# Designing a nanobody against a DUF5615 domain-containing protein

The target, a DUF5615 domain-containing protein: MALAYYFDVHIPRAIKNGLLLKGIDVLTSQDDDTSLLSDFEILKRATEKNRVMVSFDDDLLSIAANLISKGDKFGGLIYAHPMRITIGKCVKDLELIALSLLPDEMKNQIIFLPLKSDV

The starting nanobody, numbered sequentially along its chain: QVQLVESGGGLVQAGGSLRLSCAASGLVDIINRMGWFRQAPGKEREFVAAIGRSGSANYADSVKGRFTISRDNSKNTQYLQMNSLKPEDTAVYYCAAFEYLSSLGGVSYFYWGQGTQVTVSS

Predicted complex (target, then binder):
Amino acid sequence: MALAYYFDVHIPRAIKNGLLLKGIDVLTSQDDDTSLLSDFEILKRATEKNRVMVSFDDDLLSIAANLISKGDKFGGLIYAHPMRITIGKCVKDLELIALSLLPDEMKNQIIFLPLKSDV
Amino acid sequence: QVQLVESGGGLVQAGGSLRLSCAASGLVDIINRMGWFRQAPGKEREFVAAIGRSGSANYADSVKGRFTISRDNSKNTQYLQMNSLKPEDTAVYYCAAFEYLSSLGGVSYFYWGQGTQVTVSS
Repeated sequence: MALAYYFDVHIPRAIKNGLLLKGIDVLTSQDDDTSLLSDFEILKRATEKNRVMVSFDDDLLSIAANLISKGDKFGGLIYAHPMRITIGKCVKDLELIALSLLPDEMKNQIIFLPLKSDV
Repeated sequence: QVQLVESGGGLVQAGGSLRLSCAASGLVDIINRMGWFRQAPGKEREFVAAIGRSGSANYADSVKGRFTISRDNSKNTQYLQMNSLKPEDTAVYYCAAFEYLSSLGGVSYFYWGQGTQVTVSS
């Protein structure tokens, strides 16, 4: 149905709570007891759980980009720079993505937040 | 950028059918998903249905089995066939389009149409 998310340790709790209130399924590294895993291992873990990775981490963005260039598979990444998005916008955009896309469409993809709209 | 134009809304009795259309124009080569949201008076906008370029569709639970979304990629147009309509389906229906790239970099866009009124009388 809707996409399920995997959050790294750096995503603010307010974003998780905002999505949970909207019925979006979110698992965090804290929930999954993976707070000490490397960025590559966390991305692999999210893929194993059939969840789309959500991250503010430039290193994780680089790892995902490298996987795409090599043709290696992963469950997808949604990336935002924390200085360029508010909590409210992040919750809104993640909800729209979760409702609008199928898991197969996120495989091997990177989506950047914030989403833009027509001016 | 992308412009979305809805049509096909109107008044219908409960149990009836309507077909909504939404045509996309502008830079439409990369619209990955097209779909519909709706907003009833006093409620927040809610997801109805979406469809990808391959024809893979998903639906809100409240409309499954009654609504069917389809897409004509050659016309960049999507259609929502709404059957067995109920008064609870009364809302403004908004066409939506989601544009993203699998390549590195680039901005992801979520576009909205102006909306078309659907009214289902008992």

All structures and changes in binding described here are computed predictions rather than laboratory measurements.

## 1. Ala57Thr

Binder Ala57, in CDR2, makes no consistent contact with the target. What does Ala57Thr do?

Result: The design ranks about level with its parent, the starting nanobody, which is kept. Thr57 only grazes target Leu102, probably too lightly to matter.

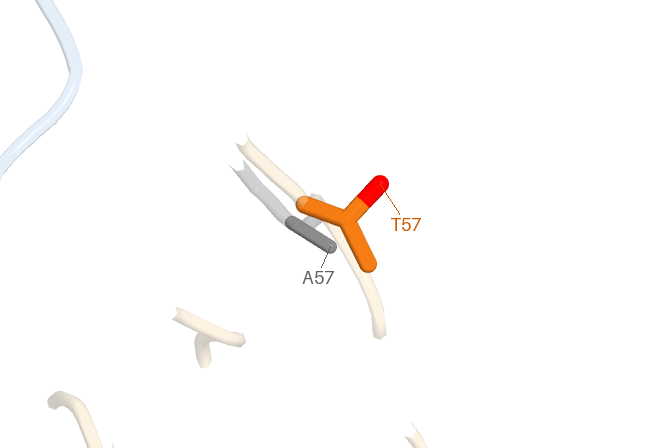
Ala57Thr, with the old side chain gray and the new one orange; target residues, blue in close-ups, are too distant to appear here. Each close-up shows one of several predicted models, with close polar atoms joined by dashes; a bond that most other predictions lack is treated as absent in the text.

## 2. Ser108Asp

In CDR3, binder Ser108 shares a backbone hydrogen bond with target Lys116. How does Ser108Asp, placing an acid near that lysine, fare?

Result: It ranks lower, and Ser108 stays. Asp108 loses the hydrogen bond and merely brushes target Phe112 and Lys116, while binder Tyr100 comes away from target Leu101. A carboxylate may be hard to accommodate beside the greasy Phe112, even with a lysine nearby.

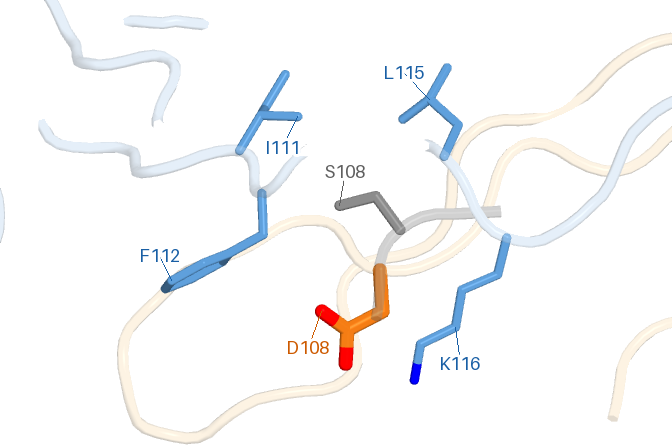
Ser108Asp with target Ile111, Phe112, Leu115 and Lys116.

## 3. Phe110Val

Binder Phe110, in CDR3, rests against target Leu96 and Leu115 and pairs its backbone with that of Lys116. What happens when Phe110Val shrinks the side chain?

Result: The design comes out ahead in the prediction and becomes the parent. Val110 keeps those contacts, and its backbone adds a hydrogen bond to target Ser117. Binder Phe98 shifts from target Ile111 and Leu115 to Leu96 and Ser100. Binder Arg33 also settles against Ser100, while binder Tyr100 loses its hydrogen bond to the backbone of target Glu105. A compact hydrophobic residue seems to suit the leucines while letting its neighbours repack.

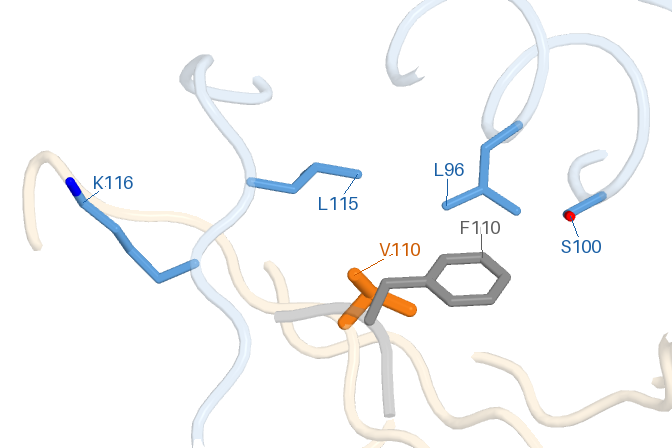
Phe110Val with target Leu96, Ser100, Leu115 and Lys116.

## 4. Val110Gln

Binder Val110 now touches target Leu96 and Leu115, with backbone hydrogen bonds to Lys116 and Ser117. What does the longer, polar side chain of Val110Gln bring?

Result: By the model, this design is far less likely to bind, so valine remains. Gln110 holds on to Leu115 and Lys116 but loses Leu96 and Ser117. Binder Tyr100 picks up target Ile97, Ser100 and Leu115, suggesting a shifted fit. The amide is probably a poor match for the leucine patch.

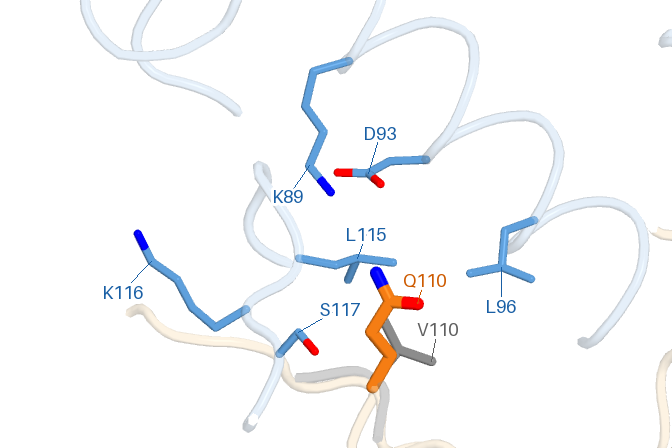
Val110Gln with target residues including Leu96, Leu115, Lys116 and Ser117.

## 5. Phe98Leu

The ring of binder Phe98, in CDR3, lies against target Leu96 and Ser100. How does the aliphatic replacement Phe98Leu compare?

Result: The prediction is essentially a tie, and the parent stands. Leu98 touches Leu96 alone. Binder Arg33 and Val110 lose their packing with target Ser100 and Leu96, respectively, but binder Phe47 reaches Ser100 and binder Tyr100 regains its bond to target Glu105. These gains and losses may cancel.

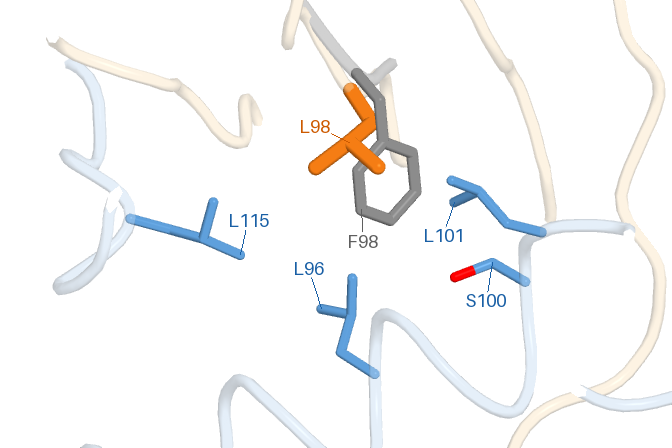
Phe98Leu with target Leu96, Ser100, Leu101 and Leu115.

## 6. Ile30Ser

Binder Ile30 sits in CDR1 without a stable target contact. What follows when Ile30Ser makes it small and polar?

Result: The design outperforms the parent in silico and replaces it. Ser30 has no lasting target partner either, so the contacts do not explain the gain.

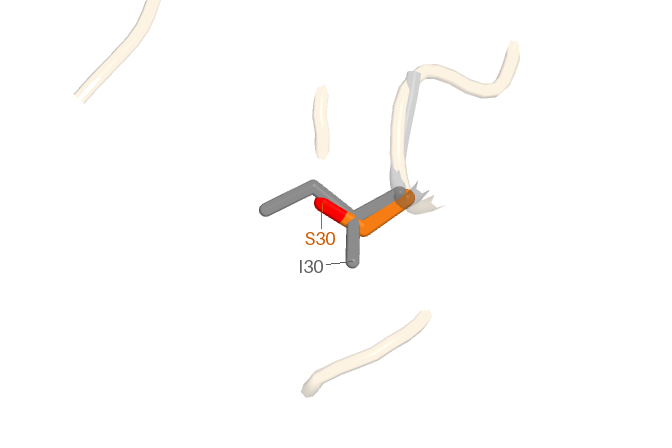
Ile30Ser, with no target residue near enough to draw.

## 7. Ala57Thr

In the current parent, binder Ala57 lightly touches target Leu102. What does the CDR2 mutation Ala57Thr do in this setting?

Result: It comes out behind in the prediction and is dropped. Thr57 still only skims Leu102, and binder Ser56 gains a hydrogen bond to target Glu105, neither of which accounts for the decline. A mutation that is neutral in one parent can be costly in another.

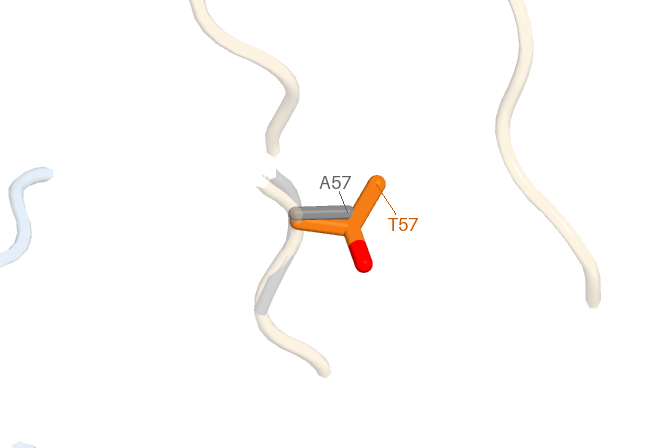
Ala57Thr, with no target residue in drawing range.

## 8. Arg33His/Tyr109Gln

Binder Arg33, in CDR1, forms a salt bridge with target Glu105, lies against it and Leu101, and hydrogen-bonds to the Ser100 backbone. Binder Tyr109, in CDR3, leans on target Lys116. What is the effect of Arg33His/Tyr109Gln?

Result: The design ranks far lower, and neither mutation is kept. The model cannot place the nanobody reliably, so there are no new contacts to interpret. Losing the arginine's charge, the tyrosine's ring or both could be responsible.

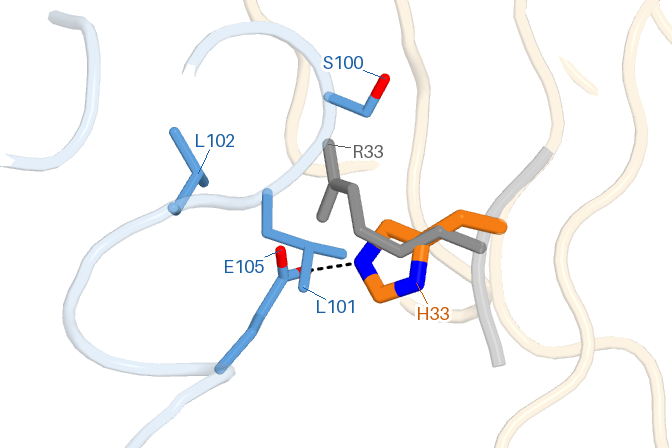
Arg33His with target Ser100, Leu101, Leu102 and Glu105.

## 9. Ala57Val/Tyr100Ser

Binder Ala57 grazes target Leu102, while binder Tyr100, in CDR3, covers target Leu101, Gln109 and Ile111. Where does Ala57Val/Tyr100Ser rank?

Result: Far lower than the parent, which carries on. Neither new residue keeps a consistent target contact. Serine is probably too short to span the surface that the ring covers, although Val57 may share the blame.

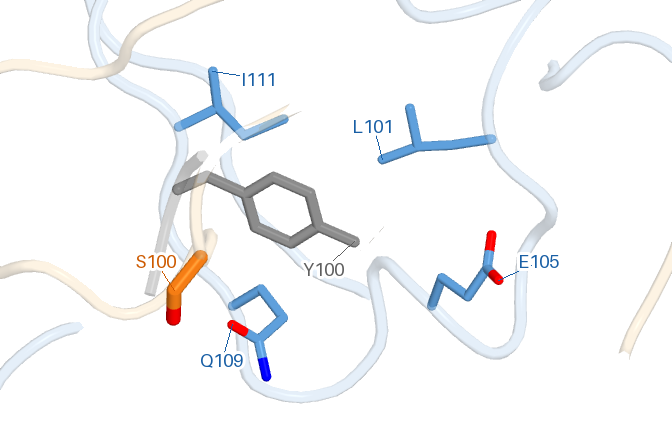
Tyr100Ser with target Leu101, Glu105, Gln109 and Ile111.

## 10. Arg33His

Binder Arg33 engages target Ser100, Leu101 and Glu105, the last through a salt bridge. What does Arg33His do alone?

Result: It underperforms by a wide margin in silico, so arginine stays. His33 still touches Leu101 and Glu105 and hydrogen-bonds to the latter, but the salt bridge and the Ser100 bond disappear. New hydrogen bonds, from binder Gln1 to target Asp118 and from binder Asn58 to the backbone of target Met1, do not compensate. Shorter and mostly neutral, histidine probably lacks the reach and charge this site favors. This mutation could be enough to explain the drop in design 8.

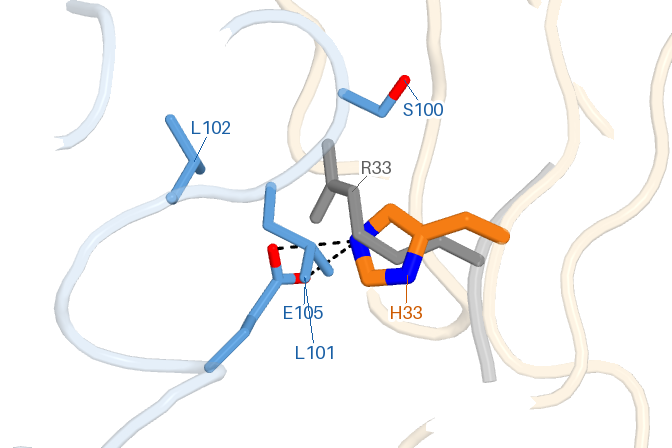
Arg33His beside target Ser100, Leu101, Leu102 and Glu105.

## 11. Gly105Ser

Binder Gly105, in CDR3, has no regular partner on the target. Does adding a small side chain with Gly105Ser change anything?

Result: The design is about as likely to bind, by the model, and the parent is retained. Ser105 also stays out of steady contact, and the loop apparently tolerates it.

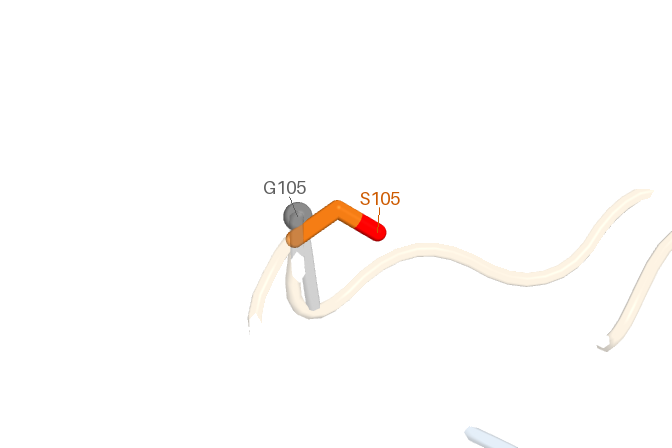
Gly105Ser, with no target residue close enough to show.

## 12. Glu99Val/Leu101Gly

In the binder's CDR3, Glu99 makes no persistent target contact, and Leu101 just reaches target Gln109. How does Glu99Val/Leu101Gly fare?

Result: It ranks higher, and both mutations pass into the new parent. Val99 finds no stable partner, and Gly101 only brushes target Gln109 and Ile110, so direct contacts explain little. The mutations flank binder Tyr100 and might help the loop position its ring, but neither can be credited separately.

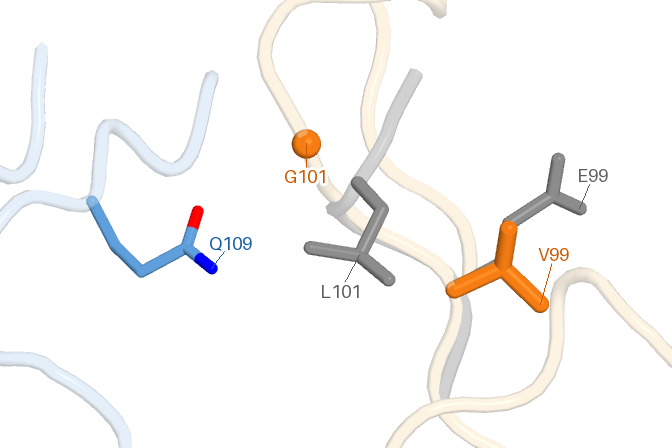
Glu99Val/Leu101Gly with target Gln109.

## 13. Gly101Phe

Binder Gly101 is in glancing contact with target Gln109 and Ile110. What happens when Gly101Phe puts an aromatic ring there?

Result: The model finds this design less likely to bind, and glycine is kept. Phe101 only skims target Ile110 and Phe112. A bulky residue here may restrict the loop while offering little packing in return, as may also be true of the original leucine.

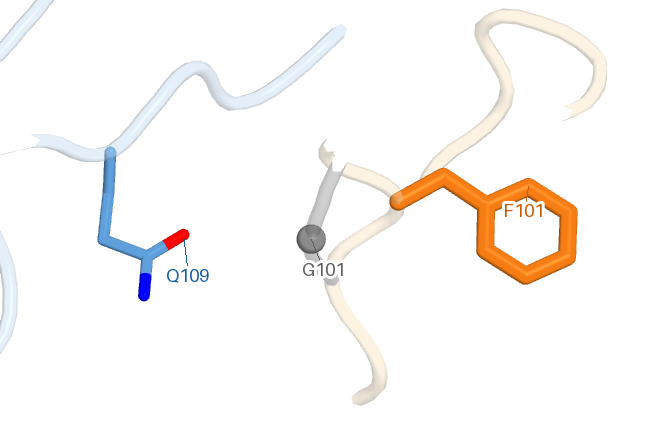
Gly101Phe with target Gln109.

## 14. Asp29Glu

Binder Asp29, in CDR1, does not steadily touch the target. What does lengthening it through Asp29Glu do?

Result: The two designs perform about equally in silico, leaving the parent in place. Glu29 keeps the charge and likewise lacks a partner, which probably explains the tie.

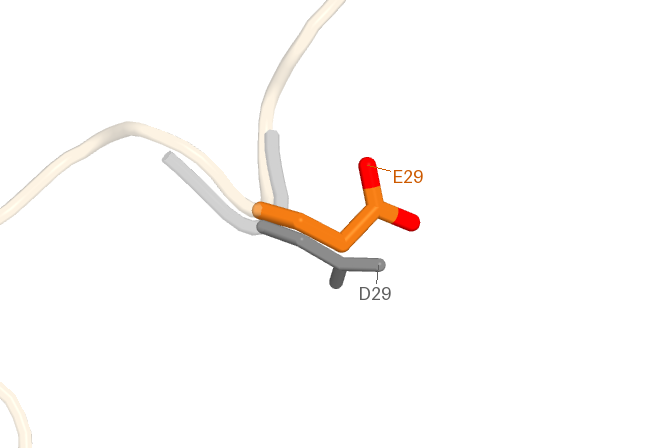
Asp29Glu, with no target residue near enough to appear.

## 15. Ser103Val

Binder Ser103, in CDR3, lacks a consistent target contact. How does the hydrophobic mutation Ser103Val compare?

Result: The ranking hardly moves, so serine stays. Val103 does not engage the target either, and its greasy surface seems to go unused.

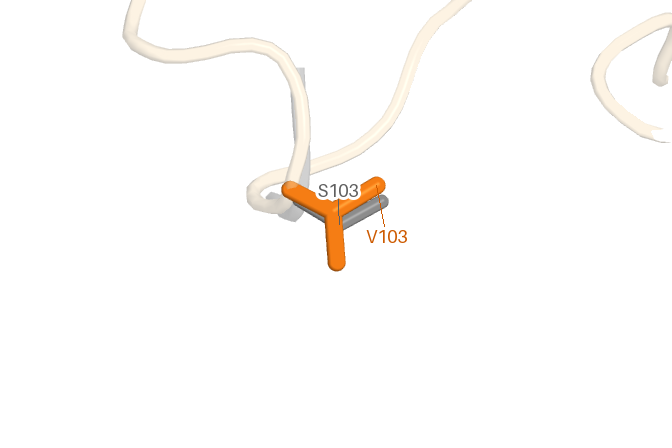
Ser103Val, with no target residue within drawing distance.

## What the predictions favor

The best design overall is design 12, which carries Ile30Ser/Glu99Val/Leu101Gly/Phe110Val. It ranks far higher than the starting nanobody, and its interface is predicted with confidence.

Its sequence is: QVQLVESGGGLVQAGGSLRLSCAASGLVDSINRMGWFRQAPGKEREFVAAIGRSGSANYADSVKGRFTISRDNSKNTQYLQMNSLKPEDTAVYYCAAFVYGSSLGGVSYVYWGQGTQVTVSS

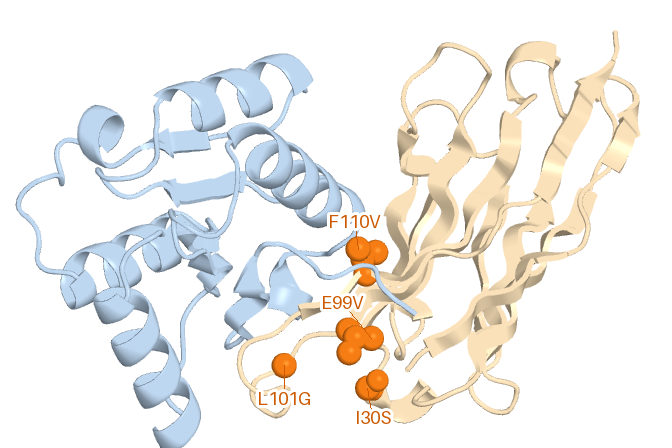
The final complex, with the target pale blue, the binder pale orange and the side chains that differ from the start as orange spheres.

The predictions favor hydrophobic cover for the target helix bearing Leu96, Leu99 and Ser100. The binder supplies it through framework Phe37, Phe47 and Trp112, together with Ala50, Phe98 and Val110. At binder position 110, compact valine outranks phenylalanine and far outranks glutamine. At 98, leucine does about as well as phenylalanine.

Nearby, binder position 33 favors arginine, which reaches both target Glu105 and the Ser100 backbone. Binder position 100 appears to want a broad ring over target Leu101, Gln109 and Ile111, though that evidence comes from a double mutation.

Binder residues 107 to 111 run along the target's tail, with Ser108 and Val110 pairing their backbones with target Lys116. Small, neutral Ser108 also fits against target Ile111 and Phe112 and hydrogen-bonds to the latter's backbone. Binder Asn58 bonds to the backbone of target Leu99, and binder Glu44 forms a salt bridge with target Lys22, but neither position is tested.

For predicted binding, avoid shortening Arg33 to histidine, stripping the ring from Tyr100, or placing aspartate at 108, glutamine at 110 or phenylalanine at 101. Positions with little target contact also deserve attention: the predictions favor binder Ser30 and the Val99/Gly101 pair, for reasons the contacts do not reveal.